# Minibinder design against FlgN

The target is the putative flagella synthesis protein FlgN from Hahella.

Target sequence: MSADLKVFIDLLKQDLQTLSQLEDVLQQERDSLEQSDIETLQRIIESKLPLLQQIESHARARMQWVSQTGLSIDRFLSLLKEKAPPVMKLYRQCESCLANIHKLNEVNGRIIARSQQRTTKMMQIIRGQSQHMQLYGKNGAEKSVGEGQAIAQA

Starting binder: DDDVDGFSDANAKKFEDALREARDDDDDDDDDDDDDDDDDDDDLPPDVRRAIRNALFGVGFPKLFRLN

This is the structural model for those sequences.
């Protein structure tokens, strides 16, 4: 009936494992992004979703547990710090993993944005050559070489 | 050796007793001791630290894990 602290500890231990796995996955994501390894990136993205779901599930269970205490989250954490320092240490390890995950996610986001920008520019260059050839064939450029005709005449 | 793995049943009972006392003394929770500084070692901005706590307790999950 009373809140069993061992349950809370077990949830933290499980979450620490899940968070550590997510951190590893995000590091692999960065490597795959830099190598343009699309197949690995797809597997990584598929691996991230279950980990995120586990973290959310652990968080809900943790909140339900804390709710049984009648304390706010902040007051509960203060009590852990005062009366159960080893558990608070475990909580801080989870915090540290999440902070690392946040930083990795920010870095990966920047890599994705840069890669998309470069890919878009490369595709524009390739398409520009194709469109440039179309323009040469259609309008001879600005000589108006009867190229008002769209390629659609084919 | 007696970190979280060595956390005995006696320590759990002490914690449960402290939970009852904390509920009875709601106004004592502001011992500001909250030690606003206990996490300062991580150099986390307050907004990020609060978002991390919210994610661990299922309150603000999407903000921290926004995927690109």
């Amino acid at each position: 009936m009373s809140a069993d602290l061992k349950v809370f500890i077990d949830l933290l231990k499980q979450d620490l494992q899940t968070l550590s796995q997510l951190e590893d996955v995000l590091q692999q994501e960065r490597d795959s992004l830099e190598q343009s390894d699309i197949e690995t990136l797809q597997r990584i993205i598929e691996s991230k979703l279950p980990l995120l779901q586990q973290i959310e599930s652990h968080a809900r269970a943790r909140m339900q547990w804390v709710s049984q205490t009648g304390l706010s989250i902040d007051r509960f954490l203060s009590l852990l710090k005062e009366k159960a320092p080893p558990v608070m240490k475990l909580y801080r390890q989870c915090e540290s993993c999440l902070a690392n995950i946040h930083k990795l996610n920010e870095v990966n986001g920047r890599i994705i944005a840069r890669s998309q920008q470069r890919t878009t520019k490369m595709m524009q260059i390739i398409r520009g050559q194709s469109q440039h050839m179309q323009l040469y064939g259609k309008n001879g450029a600005e000589k108006s070489v009867g190229e008002g005709q769209a390629i659609a005449q084919a | 050796d007696d970190d979280v793995d060595g956390f005995s049943d006696a320590n759990a009972k002490k914690f449960e007793d402290a939970l009852r006392e904390a509920r009875d003394d709601d106004d004592d929770d502001d011992d500001d001791d909250d030690d606003d500084d206990d996490d300062d070692d991580d150099d986390l901005p307050p907004d990020v630290r609060r978002a991390i706590r919210n994610a661990l307790f299922g309150v603000g999950f999407p903000k921290l894990f926004r995927l690109n």

All structures and binding outcomes here are predicted; none is measured.

## Design 1

The binder's Asp29 changes to Tyr, Asp38 to Glu, and the helical Phe57 and Phe65 both to Tyr. Their original contacts are unknown because the starting binder has no reliable pose. The design ranks worse than the start. It cannot be placed reliably either, so contacts offer no explanation.

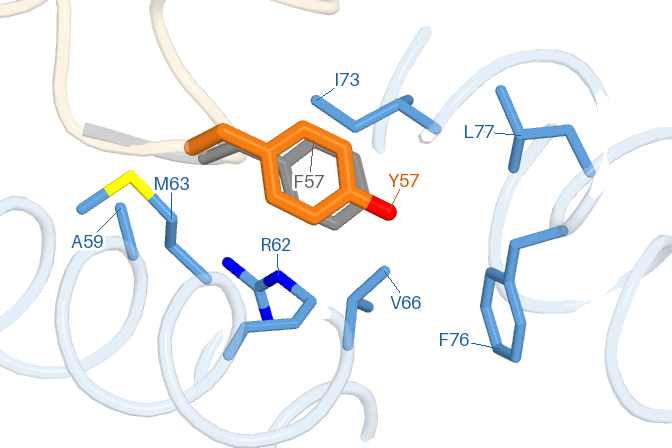
Phe57 to Tyr near target Arg62, Val66 and Ile73, with the old side chain gray, the new one orange and target residues blue. In every panel, a dashed line is a polar contact in that particular model; the text follows the consensus of the predictions, so the two can differ.

## Design 2

In the starting binder, Ala18 changes to Gly in helix 1, with Asp26 to Glu, Asp34 to Glu and Asp35 to Ser in the long loop. Computed binding is about the same. The pose stays uncertain, perhaps because nothing here adds a hydrophobic anchor.

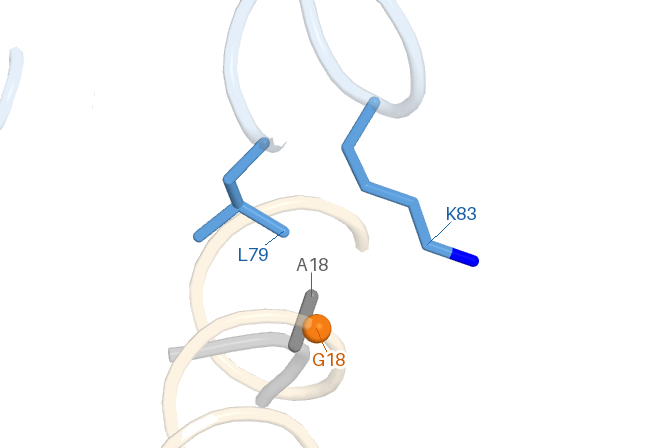
Ala18 to Gly near target Leu79 and Lys83.

## Design 3

Two binder loop residues without known partners change, Asp3 to Glu and Leu44 to Lys. The pair is predicted to be harmless but is not kept. Glu3 forms a salt bridge with target Lys89, apparently worth little, while Lys44 finds no stable partner.

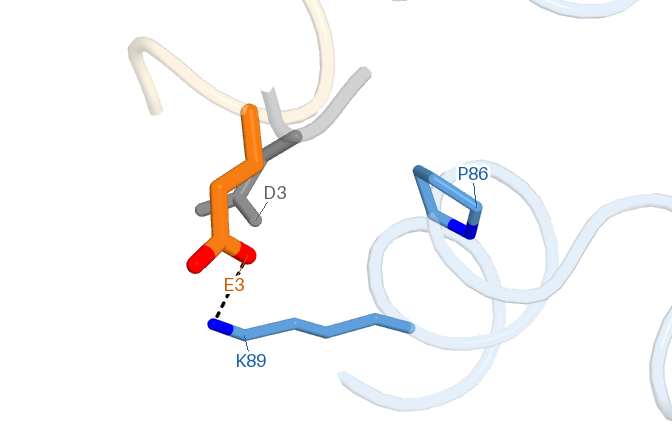
Asp3 to Glu beside target Pro86 and Lys89.

## Design 4

The starting binder takes Glu16 to Ser in helix 1, and Ile52 to Lys and Leu56 to Lys in helix 2. This design underperforms in silico. No dependable pose emerges, though placing charges at two hydrophobic positions may spoil a packing surface.

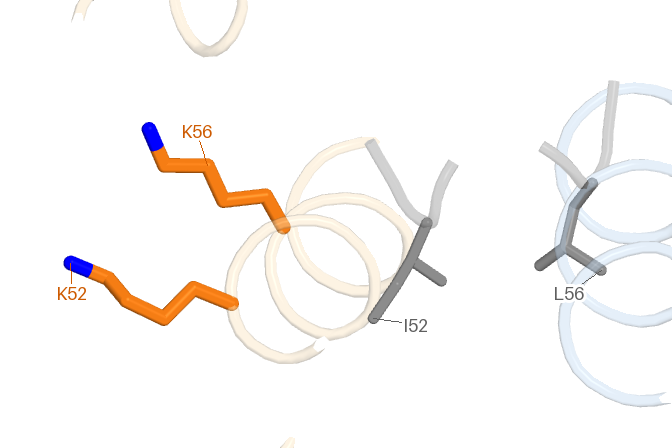
Leu56 to Lys and Ile52 to Lys, with the old binder overlaid on the new pose and no target residue close enough to draw.

## Design 5

Val4 to Ile and Asp26 to Arg alter loop positions whose starting contacts are unknown. The ranking hardly moves, and neither is kept. Binder Ile4 rests against target Ile9, Lys13 and Pro86 without evident benefit, and Arg26 makes no lasting contact.

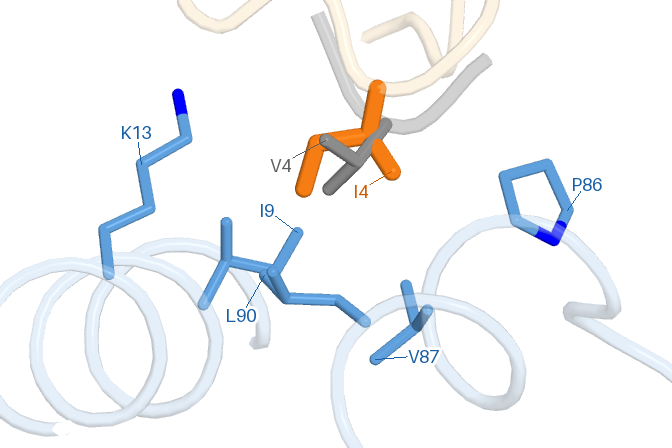
Val4 to Ile among target Ile9, Lys13 and Pro86.

## Design 6

The starting binder receives Ala10 to Asp in helix 1, Gly60 to Asn in a loop and Phe65 to Leu in helix 3. Computed binding stays level. The pose remains too uncertain to interpret.

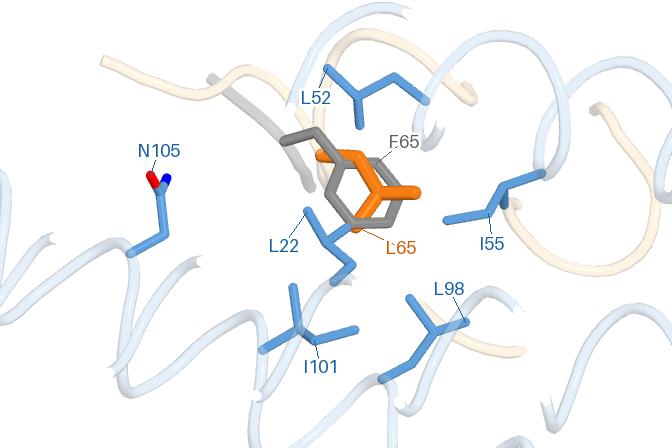
Phe65 to Leu near target Leu52, Leu98 and Ile101.

## Design 7

Each helix of the starting binder takes a mutation: Lys13 to Arg, Leu56 to Arg and Lys63 to Pro. Together they are predicted to be harmful. There is no trustworthy pose, but a charge at 56 is again suspect, and proline may disturb helix 3.

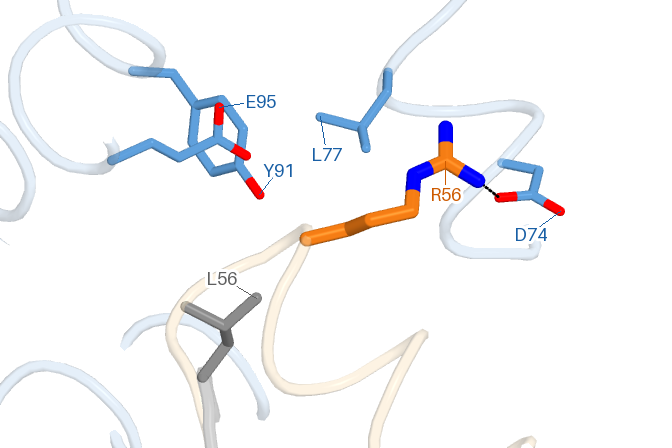
Leu56 to Arg near target Asp74, Leu77, Tyr91 and Glu95, with the old binder overlaid on the new pose.

## Design 8

Ala18 to Glu and Leu56 to Met change two helical positions with no established contacts. The design outperforms the start in silico and becomes the best design so far.

Binder Glu18 lies against target Lys83. Met56 packs against target Tyr91, Cys94, Glu95 and Leu98, and its backbone hydrogen-bonds to target Arg62. Flexible, uncharged methionine may fit this largely hydrophobic patch better than branched leucine or charged lysine and arginine, although Glu18 could share the credit.

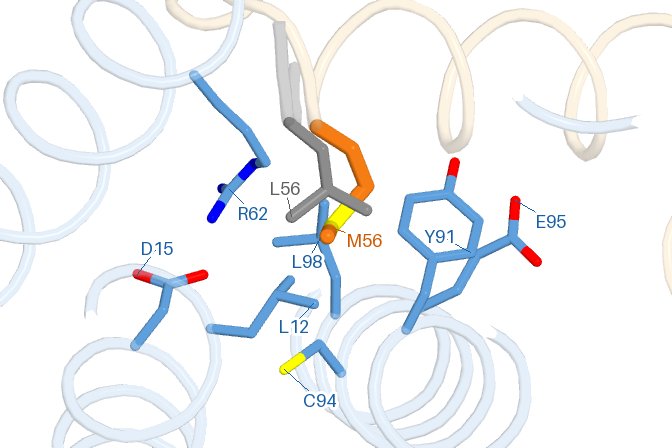
Leu56 to Met among target Arg62, Tyr91, Cys94, Glu95 and Leu98.

## Design 9

Four binder loop residues without stable contacts change: Asp32 to Val, Asp33 to Glu, Asp34 to Phe and Asp38 to Asn. Computed binding goes up, and all four carry forward.

Phe34 covers target Asp74, Leu77, Ser78, Lys81 and Met88, and binder Asp36 gains a salt bridge with target Arg92. Val32 and Asn38 only graze the surface, while Glu33 sits near the like-charged target Asp74. An aromatic anchor for the acidic loop is the likeliest explanation, though it is not tested alone.

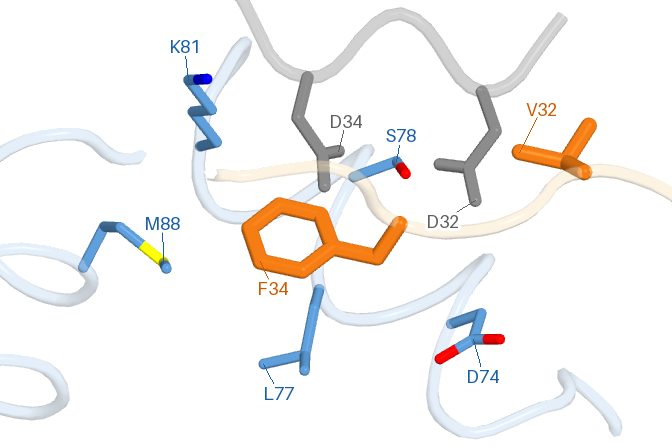
Asp34 to Phe and Asp32 to Val near target Asp74, Leu77 and Met88, with the old binder overlaid on the new pose.

## Design 10

The binder mutations are Asp2 to Leu, Phe15 to Gln, Leu64 to Ala and Phe65 to Thr. Asp2 only brushes the target, whereas Phe15 sits among target Leu5, Phe76, Leu79, Leu80, Lys83 and Ala84. Leu64 contacts target His102, and Phe65 meets target Leu98, Ile101 and His102.

The design ranks far worse and is dropped. It no longer has a reliable pose, probably because hydrophobic packing is stripped from two separate patches at once.

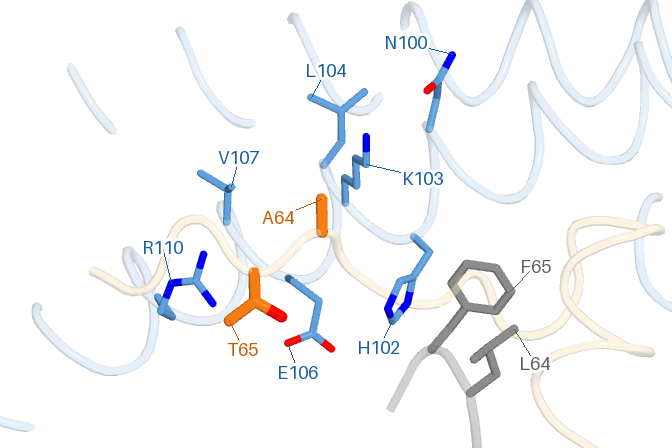
Phe65 to Thr and Leu64 to Ala near target His102, Lys103 and Glu106, with the variant overlaid on the earlier pose.

## Design 11

This design combines Val4 to Trp, Arg53 to His and Leu64 to Gln. Binder Val4 touches target Ile9, Pro86, Val87 and Leu90; Arg53 lies on target Leu77 and pairs with Glu95; Leu64 rests on target His102.

Computed binding goes down, so the set is discarded. Trp4 retains its patch and Gln64 hydrogen-bonds to target His102, but His53 makes only glancing contacts. Losing the salt bridges from Arg53 and from binder Asp5 to target Lys13 may explain the decline.

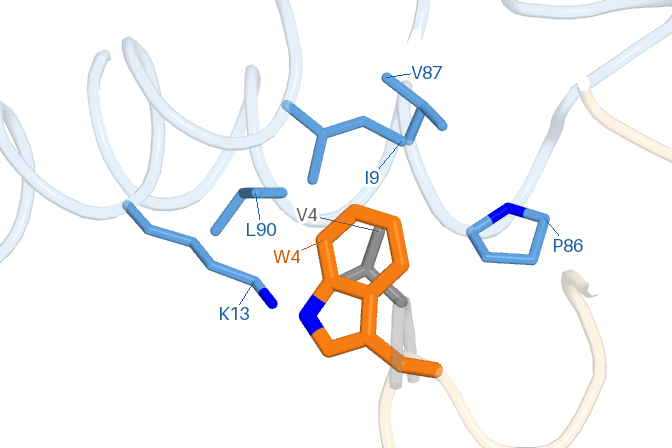
Val4 to Trp among target Ile9, Lys13, Pro86, Val87 and Leu90.

## Design 12

The binder's Asp2, which skims target Pro86 and Lys89, changes to Gln, and the unengaged Asp42 to Ser. The result ranks alongside the best design so far and is not kept. Neither new residue holds a contact, consistent with peripheral roles.

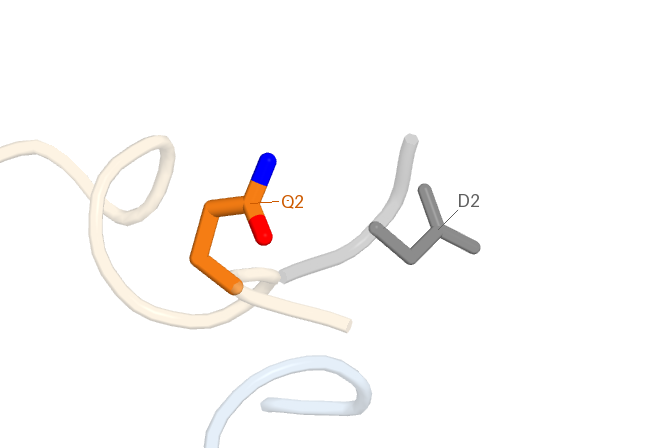
Asp2 to Gln, with the old binder overlaid on the new pose and no target residue close enough to draw.

## Design 13

Asp3 to Ser and Asp41 to Leu replace a binder residue that grazes target Pro86 and one with no stable partner. The pair is predicted to be helpful and is retained.

Ser3 hydrogen-bonds through its backbone to target Lys13, and Leu41 settles against target Glu95 and Ala99. Binder Asp37 gains salt bridges with target Lys81 and Arg92, although Leu19 and Arg53 lose some packing. A better-seated loop may account for the gain.

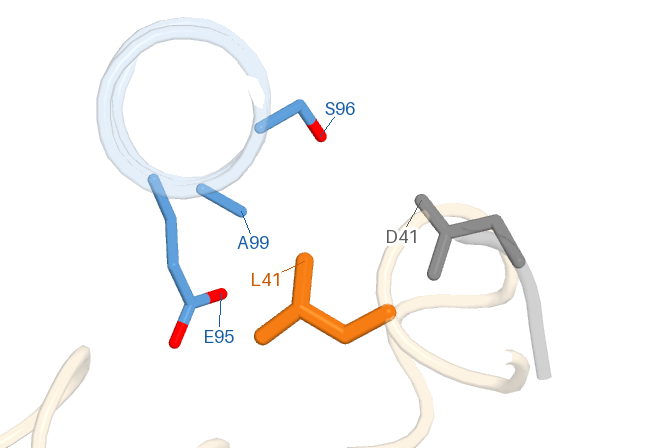
Asp41 to Leu near target Glu95, Ser96 and Ala99, with the old binder overlaid on the new pose.

## Design 14

The binder takes Asp1 to Ser, Phe7 to Trp and Lys63 to Glu. Of the old residues, only Phe7 engages the target, at Leu5, Ala84, Pro86 and Val87. The design ranks better, and all three mutations stay.

Trp7 keeps the same partners, perhaps covering them more fully with its larger ring. Ser1 and Glu63 remain unengaged, but binder Asp2 gains a salt bridge with target Lys89, so the cause is uncertain.

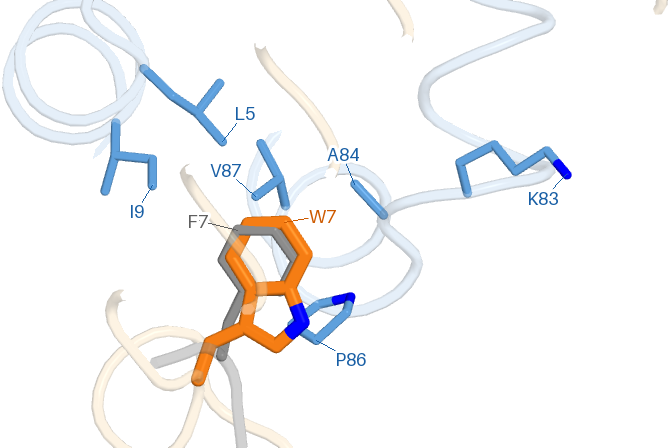
Phe7 to Trp against target Leu5, Ala84, Pro86 and Val87.

## Design 15

The sole mutation is Leu44 to Thr, where the binder loop leans on target Lys103. Computed binding is essentially unchanged, and leucine stays. Thr44 scarcely reaches that lysine and binder Asp43 loses its salt bridge to it. These contacts may matter little, or new packing of binder Pro62 against target Glu56 may compensate.

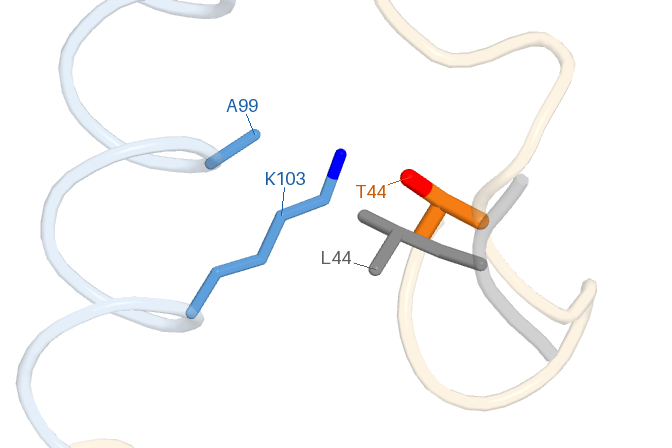
Leu44 to Thr near target Ala99 and Lys103.

## Design 16

Phe65 to Met replaces a binder ring that contacts target Leu52, Leu98, Ile101 and Asn105. This mutation outperforms the best design so far in silico and carries forward.

Met65 keeps those partners except Leu98, which binder Phe61 picks up, and adds a backbone hydrogen bond to target Asn105. Binder Val48 also reaches target His102. A flexible hydrophobic side chain plausibly lets helix 3 settle more favorably.

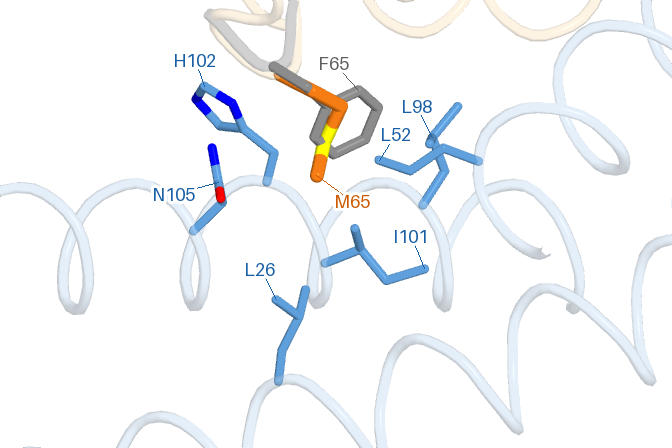
Phe65 to Met among target Leu52, Leu98, Ile101 and Asn105.

## Design 17

The binder loop receives Phe34 to Ile, Asp35 to Ala, Asp36 to Arg and Asn38 to Gln. Phe34 covers the patch around target Leu77 and Met88, and the Asp35 backbone bonds to target Lys81. Asp36 lies near target Glu95, while Asn38 hydrogen-bonds to target Arg92, Glu95 and Ser96.

Computed binding goes down sharply, and nothing is kept. Ile34 and Ala35 merely brush the target, and Arg36 and Gln38 hold no contacts. The loop seems to lose its aromatic anchor and polar ties together.

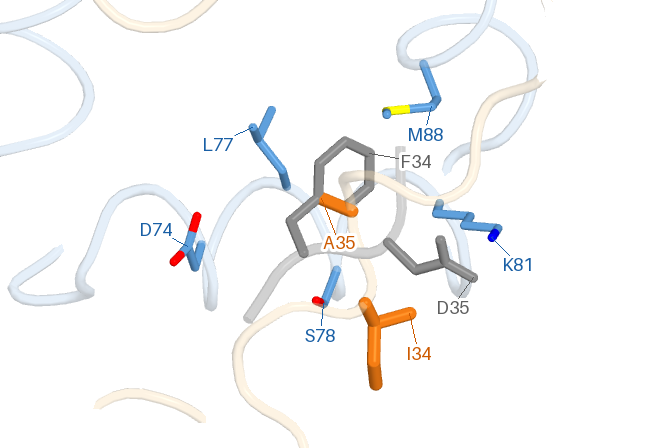
Phe34 to Ile and Asp35 to Ala near target Leu77, Ser78, Lys81 and Met88.

## Design 18

Here Val4 changes to Pro, Ala12 to Phe and Lys14 to Arg. Binder Val4 occupies the patch around target Ile9, Ala12 touches target Leu5, and Lys14 is unengaged. The set is predicted to be neutral and is not adopted.

Phe12 extends to target Lys6 and Ile9, and salt bridges form elsewhere. However, Pro4 gives up target Leu90 and binder Glu16 loses target Leu5, so gains and losses may cancel.

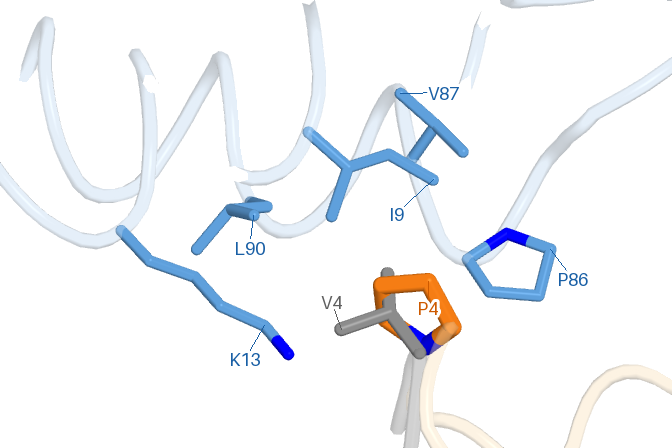
Val4 to Pro near target Ile9, Pro86, Val87 and Leu90.

## Design 19

The binder mutations are Trp7 to Leu and Leu19 to Ile. Trp7 spans target Leu5, Ile9, Ala84, Pro86 and Val87, and Leu19 touches target Phe76. The design ranks worse.

Leu7 retains only target Leu5, Ile19 shifts to target Thr69 and Leu71, and binder Val4 loses most of its packing. Leucine is probably too small to fill the aromatic site, though Ile19 may contribute.

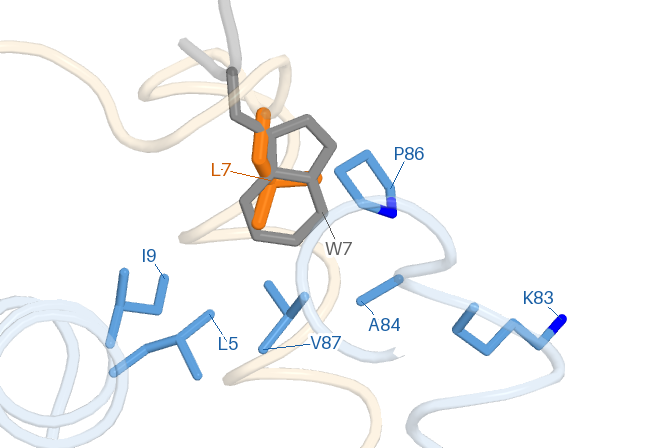
Trp7 to Leu near target Leu5, Ile9, Ala84, Pro86 and Val87.

## What the predictions favor

Design 16 is the overall best and ranks far better than the start.

Final sequence: SDSVDGWSDANAKKFEDELREARDDDDDDDDVEFDDDNDDLDDLPPDVRRAIRNAMFGVGFPELMRLN

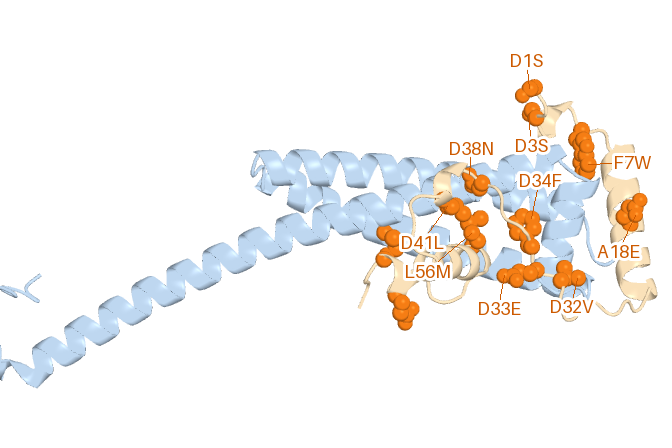
The final complex, with the target pale blue, the binder pale orange and side chains that differ from the start as orange spheres.

The predictions favor hydrophobic anchors spread across FlgN's helices. A large aromatic at binder position 7, supported by Val4 and Phe15, covers the region around target Leu5, Ala84 and Pro86. Phenylalanine at 34 suits target Leu77 and Met88, with binder Asp37 and Asn38 supplying polar ties around target Arg92. Methionines at 56 and 65 suit the patches around target Tyr91 and Ile101, respectively. Only the benefit of Met65 is isolated; the other preferences are inferred from contacts and grouped mutations.

The computed outcomes argue against positive charge at binder position 56, against smaller or polar replacements for the rings at 7, 15 and 34, and against giving up the contacts of Asn38, Arg53 and Leu64. Binder positions 2, 42 and 44 appear more tolerant, with little predicted gain or loss from glutamine, serine and threonine, respectively.